# Designing an antibody Fv against a YkuS family protein

A proline at the start of a helix marks this site on a YkuS family protein from Bacillota. Beside it lie an alanine- and glycine-rich loop and a second helix bearing leucines.

Target sequence: MAKKIAVEENLTGLRELLRKQGYTVVNPGGDENVLAMVITGLDNNTMNMQDITTKVPVIDAAGKTPDQILARIRELG

Starting Fv: VH: EVQLQQSGAELVRPGASVKLSCTASGFTITNSFMHWVKQRPEQGLEWIGRIDPRNGDTRYAPKFQDKATITADTSSNTAYLQLSSLTSEDTAVYYCTRSGVSLLAGEAYWGQGTTLTVSS VL: DIQMTQTTSSLSASLGDRVTISCRASQDIFNFLNWYQQKPDGTVKLLIYYASNLDSGVPSRFSGSGSGTDYSLTISNLEQEDIATYFCQQYFSETLTFGGGTKLEIK

This is the structural model for those sequences.
Amino acid sequence: MAKKIAVEENLTGLRELLRKQGYTVVNPGGDENVLAMVITGLDNNTMNMQDITTKVPVIDAAGKTPDQILARIRELG
Amino acid sequence: EVQLQQSGAELVRPGASVKLSCTASGFTITNSFMHWVKQRPEQGLEWIGRIDPRNGDTRYAPKFQDKATITADTSSNTAYLQLSSLTSEDTAVYYCTRSGVSLLAGEAYWGQGTTLTVSS
Amino acid sequence: DIQMTQTTSSLSASLGDRVTISCRASQDIFNFLNWYQQKPDGTVKLLIYYASNLDSGVPSRFSGSGSGTDYSLTISNLEQEDIATYFCQQYFSETLTFGGGTKLEIK
């Protein structure tokens, strides 16, 4: 079964990269068995994400290249 | 309107240090990553490194790890590039550029460039 | 480091022509590629991000294409203002790298 990654909708390039790597990409905020969640920043745009953060690893895309994000995801599973 | 205003041309002697500045207007540098790029005459562009002004986190290309120091001052909305132990190889135009908080988005803007000449 | 190669360093074309500038990466960069225009006065502007997306305000005569290791910038209907050097740049990896540039001249 393909592992699921939650990725912000506007990170279209990263979503495509992860699909090409064999992951199933879903939107944040659903009930899901996701390996990780990838978002940009945890400041003013993260209020709904706080509950999700306590349940799955969160990768902040800010300051990270696509290969760094992919490496982090691979480490998790 | 987004602008990056860089400090003026520098003429310095070998062995000295220099600090170049890049002041942003039309946006707050904490909403961006600030990068520095080197261009020698008749040569391509080389990425030096970048800073996240929100927390001071930096990253450098290996070639510049011991040459460059990038800093930011959020109160003056300014990023800096310090170059040490200058040699003739450091003679170049230096650009600052911004990108969004994620390197995954467009909207890169470039400063006008600062010419550094290292001459004995 | 990911090497970016623009094998054509200089290109001459006429007004109204269609030109294509090539860029090759030393490994797959998954379309994480920008195209920049550097005018003769040194001014640098982003044209294309993520291989094919036009940046805001860029004329539609510019387009980007490609995937994997092979990417292209196409300029249709060349205008005098298009005299510039064009650089590709990958942002897939942590160390950003640029192509060597392709200087476009109007004959």

Every structure and every change in binding here comes from computation, not experiment. Numbering is sequential along each chain. Binder residues are marked VH or VL, and all others belong to the target. Each mutant is compared with the working design, the best so far.

## Mutant 1

Q: VH Phe33 rests on Ala62 and Gly63, and VL Phe32 on Gly13, Leu17 and Pro66. After VH F33K and VL F32L, does the binder attach better?

A: No, it is predicted to attach far less well, with no reliable pose. Lysine may suit the uncharged patch poorly, and leucine may cover less than a ring.

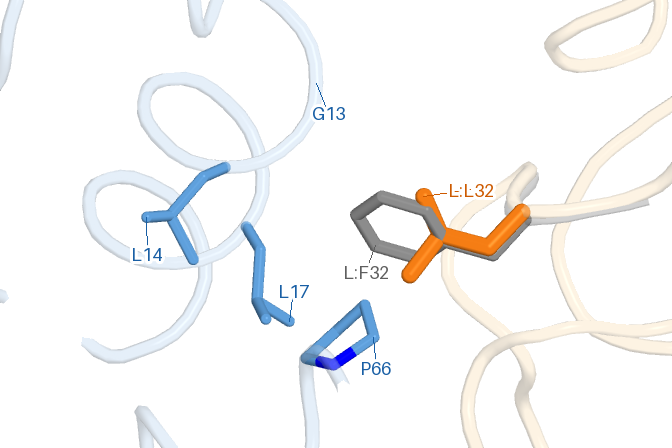
VL F32L, overlaid on the earlier pose near Gly13, Leu17 and Pro66, with the old side chain gray, the new one orange and the target blue. In every panel, a dashed line is a polar contact in that particular model; some don't hold up in repeat predictions, and the text doesn't count them.

## Mutant 2

Q: VL Phe30 touches Leu17, VL Tyr50 lies on Gly13 and hydrogen-bonds to Glu16, and VL Tyr91 grazes Thr65 and Pro66. How do VL F30M, Y50R and Y91R affect binding strength?

A: Predicted strength decreases sharply, and the pose becomes uncertain. Trading three rings for flexible chains, two of them charged, probably suits this largely nonpolar surface badly.

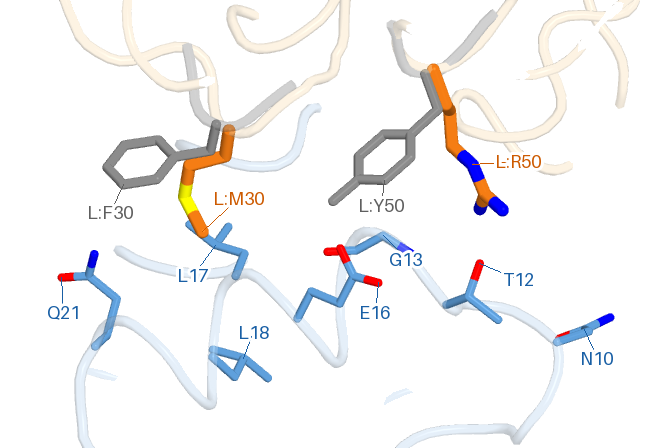
VL F30M and Y50R, overlaid on the earlier pose near Gly13, Glu16 and Leu17.

## Mutant 3

Q: VH Phe33 covers Ala62 and Gly63, while VL Glu94 contacts and hydrogen-bonds to Gln68. Do VH F33L and VL E94T improve complementarity?

A: No, modelled binding worsens greatly, and no dependable pose emerges. Threonine may be too short for Gln68, though either mutation could be responsible.

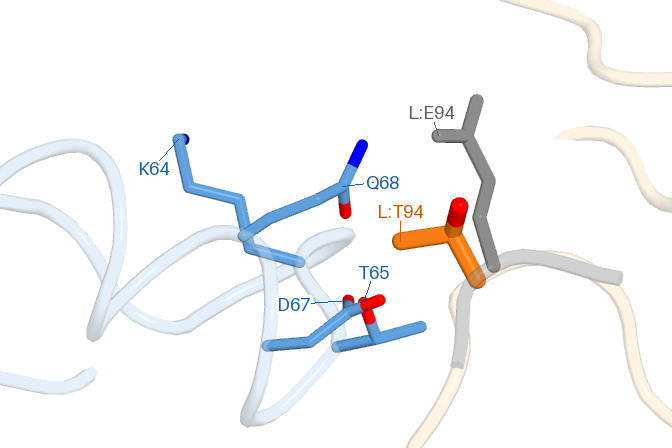
VL E94T, overlaid on the earlier pose near Thr65, Asp67 and Gln68.

## Mutant 4

Q: VH Phe33 sits on Ala62 and Gly63. VL Phe92 lies against Leu17, Pro66 and Asp67, sharing a backbone hydrogen bond with Asp67. Does the binder attach better after VH F33L and VL F92Y?

A: Yes, it is predicted to attach better, and this becomes the working design. VH Leu33 keeps Gly63, and VL Tyr92 keeps all the old contacts, so the contacts do not explain the gain. Leucine is tolerated here, which casts suspicion on VL E94T in mutant 3.

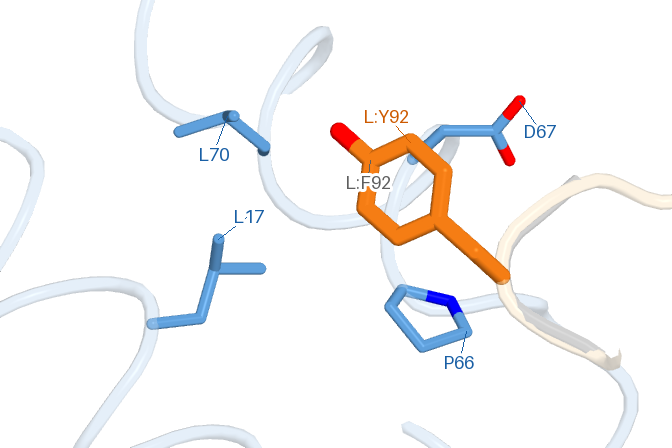
VL F92Y beside Leu17, Pro66 and Asp67.

## Mutant 5

Q: VH Leu104 presses on Pro66, and VL Glu94 hydrogen-bonds to Gln68. What is the impact of VH L104Y and VL E94Q?

A: Computed binding strength drops steeply. VL Gln94 keeps the hydrogen bond and adds Thr65, but VH Tyr104 meets Leu11 instead of Pro66. The ring may not fit leucine's place, and the lost charge may also matter.

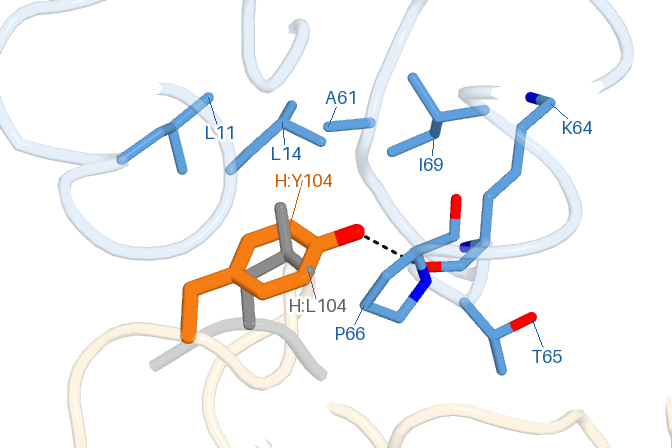
VH L104Y among Leu11, Leu14 and Pro66.

## Mutant 6

Q: VH Leu103 leans on Thr65, and VL Phe30 on Leu17. Do VH L103A and VL F30Y improve the fit?

A: No, predicted binding is much worse, and the pose shifts. VL Tyr30 reaches Leu17 and Lys20, while VH Ala103 leaves Thr65 and only brushes Pro66. A methyl group is probably too small to brace the loop.

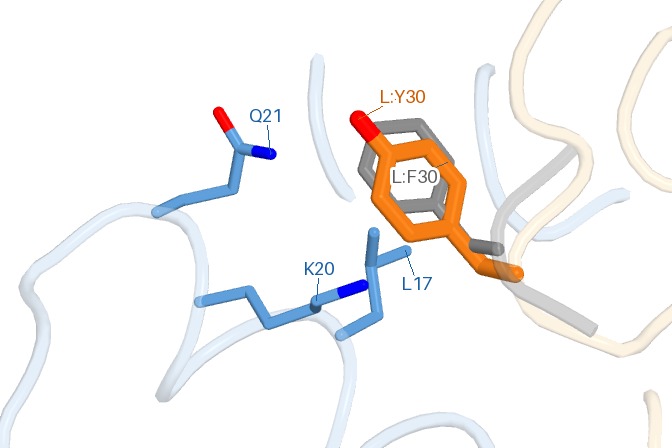
VL F30Y beside Leu17, Lys20 and Gln21.

## Mutant 7

Q: VL Tyr92 contacts Leu17, Pro66 and Asp67, and VL Glu94 bonds to Gln68. After VL Y92F and E94L, is attachment better?

A: No, it is expected to be far poorer, with no trustworthy pose. VL Phe92 was compatible with the starting pose, so the likelier culprit is leucine, whose side chain cannot hydrogen-bond to Gln68.

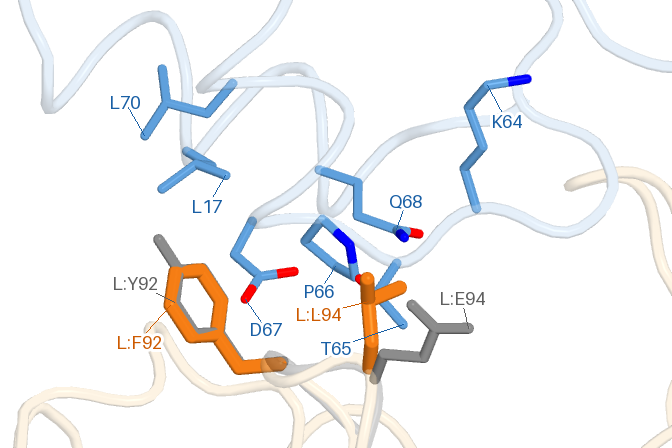
VL Y92F and E94L, overlaid on the earlier pose near Pro66, Asp67 and Gln68.

## Mutant 8

Q: VH Val101 touches Ala62 and bonds backbone to backbone with Gly63. VH Leu103 touches Thr65, and VL Phe30 touches Leu17. How do VH V101I, VH L103I and VL F30Y affect binding strength?

A: Predicted strength increases, and all three are carried forward. Each keeps the same partners, so subtler packing may account for the gain. With VL Tyr30 tolerated, VH L103A looks the likelier problem in mutant 6.

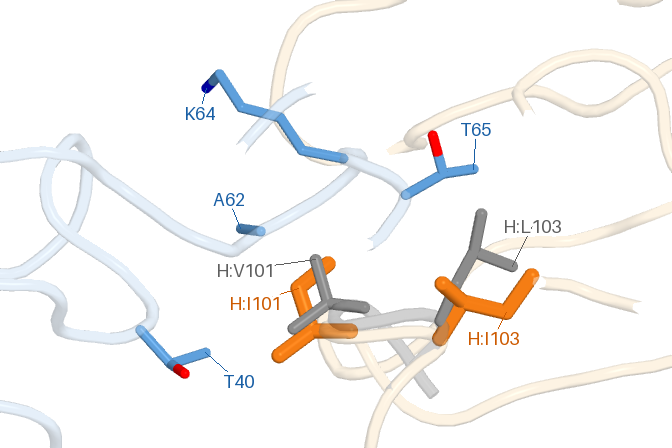
VH L103I and V101I near Thr40, Ala62 and Thr65.

## Mutant 9

Q: VH Asn55 has no lasting contact, VL Tyr50 meets Gly13 and bonds to Glu16, and VL Glu94 rests on Gln68. Do VH N55I, VL Y50L and VL E94D improve complementarity?

A: No, modelled binding worsens. VH Ile55 stays clear of the target, and VL Leu50 keeps Gly13 but loses the Glu16 bond. VL Asp94 touches Thr65 and bonds to Gln68, yet its charge sits near Asp67 and may be repelled.

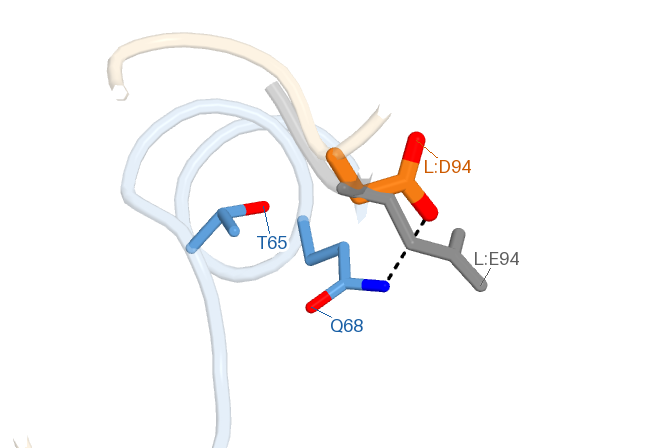
VL E94D beside Thr65 and Gln68.

## Mutant 10

Q: VH Ile103 contacts Thr65, VL Tyr50 contacts Gly13 and Glu16, and VL Ser93 skims Thr65 and Asp67. Does the binder attach better with VH I103S, VL Y50S and VL S93Y?

A: No, predicted attachment is far weaker, and the pose is unresolved. The serines plausibly remove packing surface, while the tyrosine may crowd the interface.

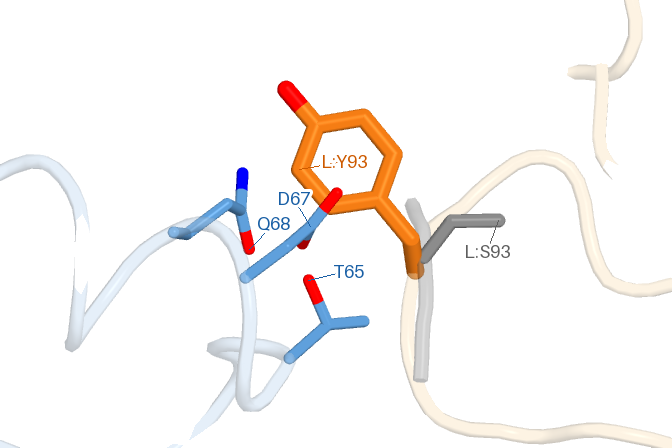
VL S93Y, overlaid on the earlier pose near Thr65, Asp67 and Gln68.

## Mutant 11

Q: VH Arg54 grazes Gly41, Asp60 and Ala62. VH Leu104 now nestles among Leu11, Leu14 and Pro66, and VL Glu94 lies on Gln68. What is the impact of VH R54Y, VH L104Y and VL E94L?

A: Computed binding strength falls heavily, without a credible pose. The last two mutations each appeared in an earlier setback, so VH Tyr54 cannot be judged separately.

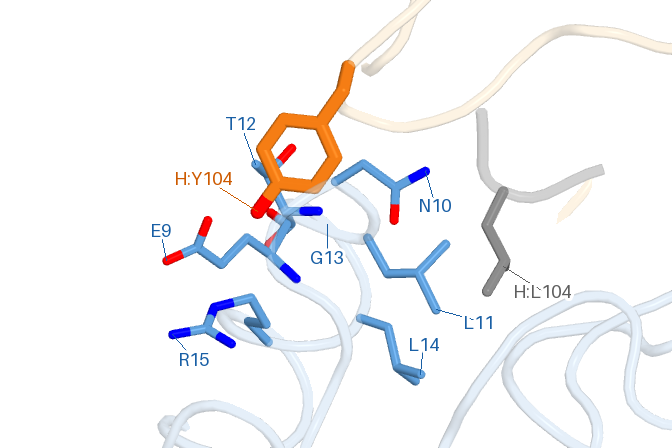
VH L104Y, overlaid on the earlier pose near Leu11, Gly13 and Leu14.

## Mutant 12

Q: VH Arg54 lightly touches Gly41, Asp60 and Ala62, VH Asn55 has no steady partner, and VL Tyr30 sits on Leu17. Do VH R54Q, VH N55D and VL Y30W improve the fit?

A: No, predicted binding worsens greatly. VH Gln54 just reaches Asn44, and VH Asp55 finds no partner. VL Trp30 spans Leu17 and Lys20, but VL Tyr92 loses Leu17, perhaps displaced by the larger ring.

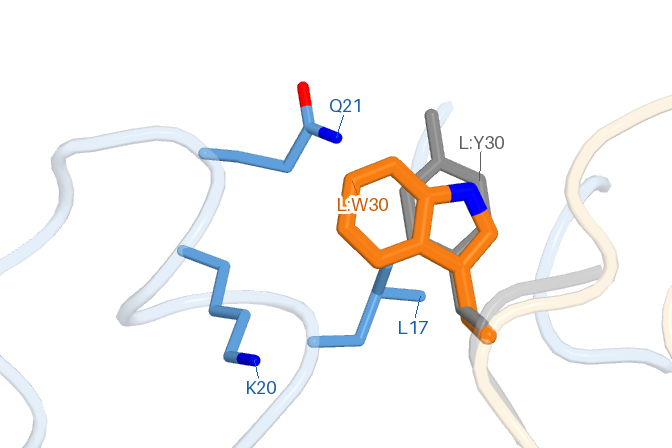
VL Y30W beside Leu17, Lys20 and Gln21.

## Mutant 13

Q: VH Arg54 skirts Gly41, Asp60 and Ala62, while VL Phe32 covers Gly13, Leu17 and Pro66. After VH R54T and VL F32Q, does the binder attach better?

A: No, it is predicted to attach much less well, with no settled pose. A polar amide is probably a poor substitute for a ring on this hydrophobic patch.

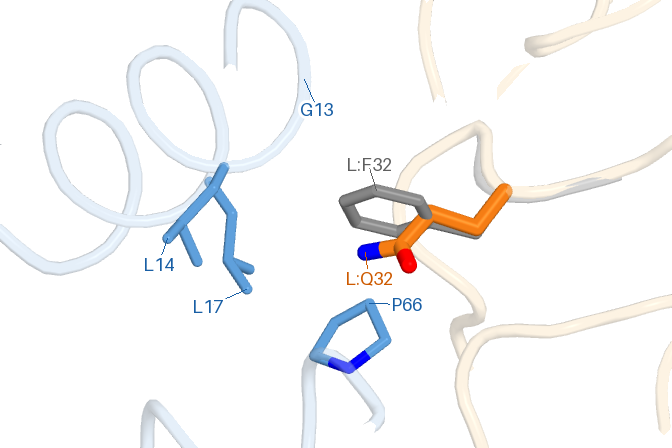
VL F32Q, overlaid on the earlier pose near Gly13, Leu17 and Pro66.

## Mutant 14

Q: VH Arg59 brushes Gln68, and VH Ile101 touches Ala62 and bonds to the Gly63 backbone. How do VH R59D and I101V affect binding strength?

A: Modelled strength decreases. VH Asp59 has no stable contact, and VH Val101 keeps the backbone bond but loses Ala62. Isoleucine's extra carbon may help fill the gap.

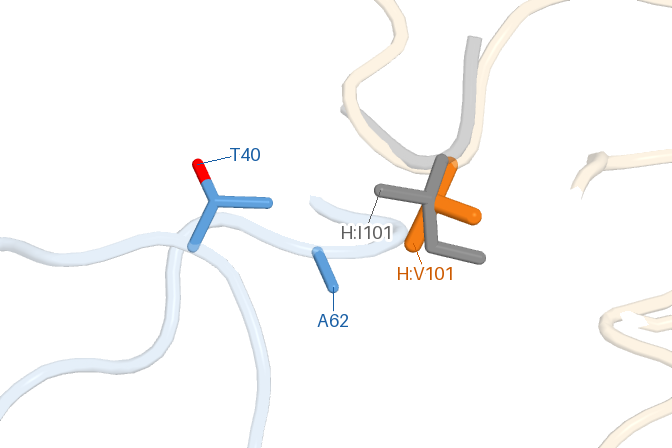
VH I101V near Thr40 and Ala62.

## Mutant 15

Q: VH Leu104 contacts Leu11, Leu14 and Pro66, and VL Phe32 contacts Gly13, Leu17 and Pro66. Do VH L104V and VL F32I improve complementarity?

A: No, predicted binding is far worse, and the pose cannot be trusted. Both positions stay hydrophobic but shrink, suggesting that size and shape matter around Pro66.

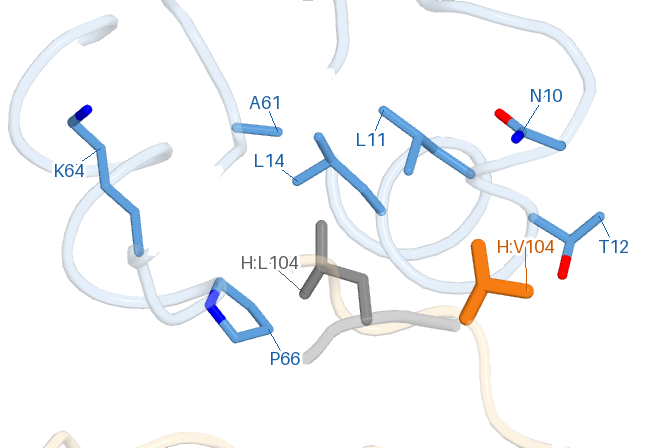
VH L104V near Leu11, Leu14 and Pro66.

## Mutant 16

Q: VH Asp52 makes no consistent contact, and VH Arg59 grazes Gln68. Does the binder attach better after VH D52Y and R59Q?

A: Yes, predicted attachment improves, and this becomes the working design. VH Tyr52 settles on Ala62, and VH Gln59 skims Gly63 and Gln68. VH Arg50 also gains Gly63, and VH Ile101 gains Thr40. Fuller coverage of the loop is a likely reason, though neither mutation is tested alone.

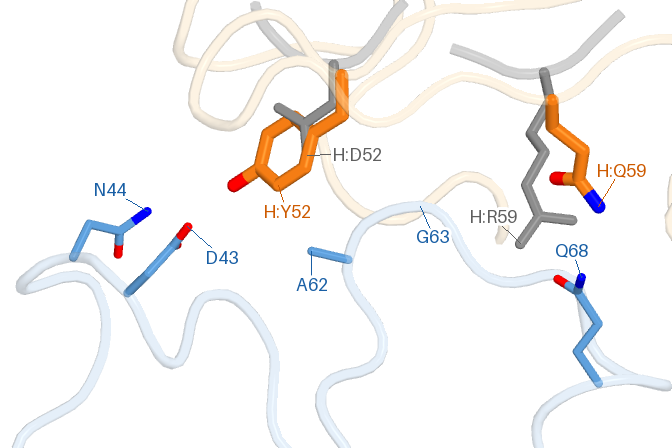
VH D52Y and R59Q near Ala62, Gly63 and Gln68.

## Mutant 17

Q: VH Leu33 touches Gly63, VH Ile101 touches Thr40 and bonds to Gly63, and VL Tyr92 contacts Leu17, Pro66 and Asp67. What is the impact of VH L33F, VH I101V and VL Y92F?

A: Computed binding strength decreases. Both phenylalanines keep the existing contacts, and VL Tyr30 gains Lys20. However, VH Val101 loses Thr40 and the backbone bond, only grazing Ala62, and VH Arg50 loses Gly63. A looser hold on the loop probably explains the decline.

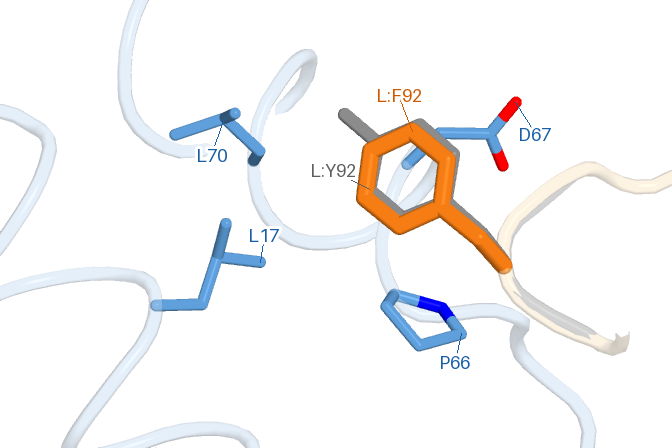
VL Y92F beside Leu17, Pro66 and Asp67.

## What does this target want from a binder?

The best design is mutant 16, predicted to bind far better than the start and with a confidently modelled interface. It carries VH F33L, D52Y, R59Q, V101I and L103I, with VL F30Y and F92Y.

Final Fv: VH: EVQLQQSGAELVRPGASVKLSCTASGFTITNSLMHWVKQRPEQGLEWIGRIYPRNGDTQYAPKFQDKATITADTSSNTAYLQLSSLTSEDTAVYYCTRSGISILAGEAYWGQGTTLTVSS VL: DIQMTQTTSSLSASLGDRVTISCRASQDIYNFLNWYQQKPDGTVKLLIYYASNLDSGVPSRFSGSGSGTDYSLTISNLEQEDIATYFCQQYYSETLTFGGGTKLEIK

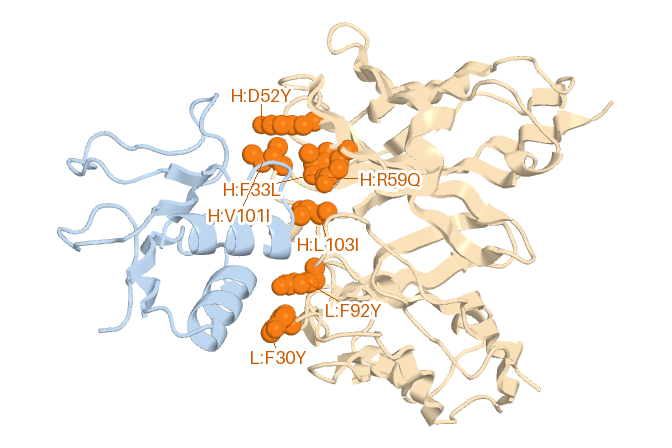
The final complex, with the target pale blue, the binder pale orange and side chains that differ from the start as orange spheres.

The predictions favor aromatic rings over Gly13, Leu17 and Pro66, supplied by VL Tyr30, Phe32, Tyr50 and Tyr92. They favor medium aliphatic side chains in CDR-H3: VH Ile101 on Thr40, Ile103 on Thr65 and Leu104 on Pro66. VH Leu33, Arg50 and Tyr52 cover Ala62 and Gly63. Backbone hydrogen bonds join VH Ile101 to Gly63 and VL Tyr92 to Asp67, while VL Glu94 offers Gln68 a long polar partner.

The predictions disfavor replacing those VL rings with smaller or charged residues, shrinking VH 103, resizing VH 104, placing tryptophan at VL 30, and substituting VL Glu94 or VH Arg54. Every mutant combines mutations, so these preferences for individual positions remain inferences.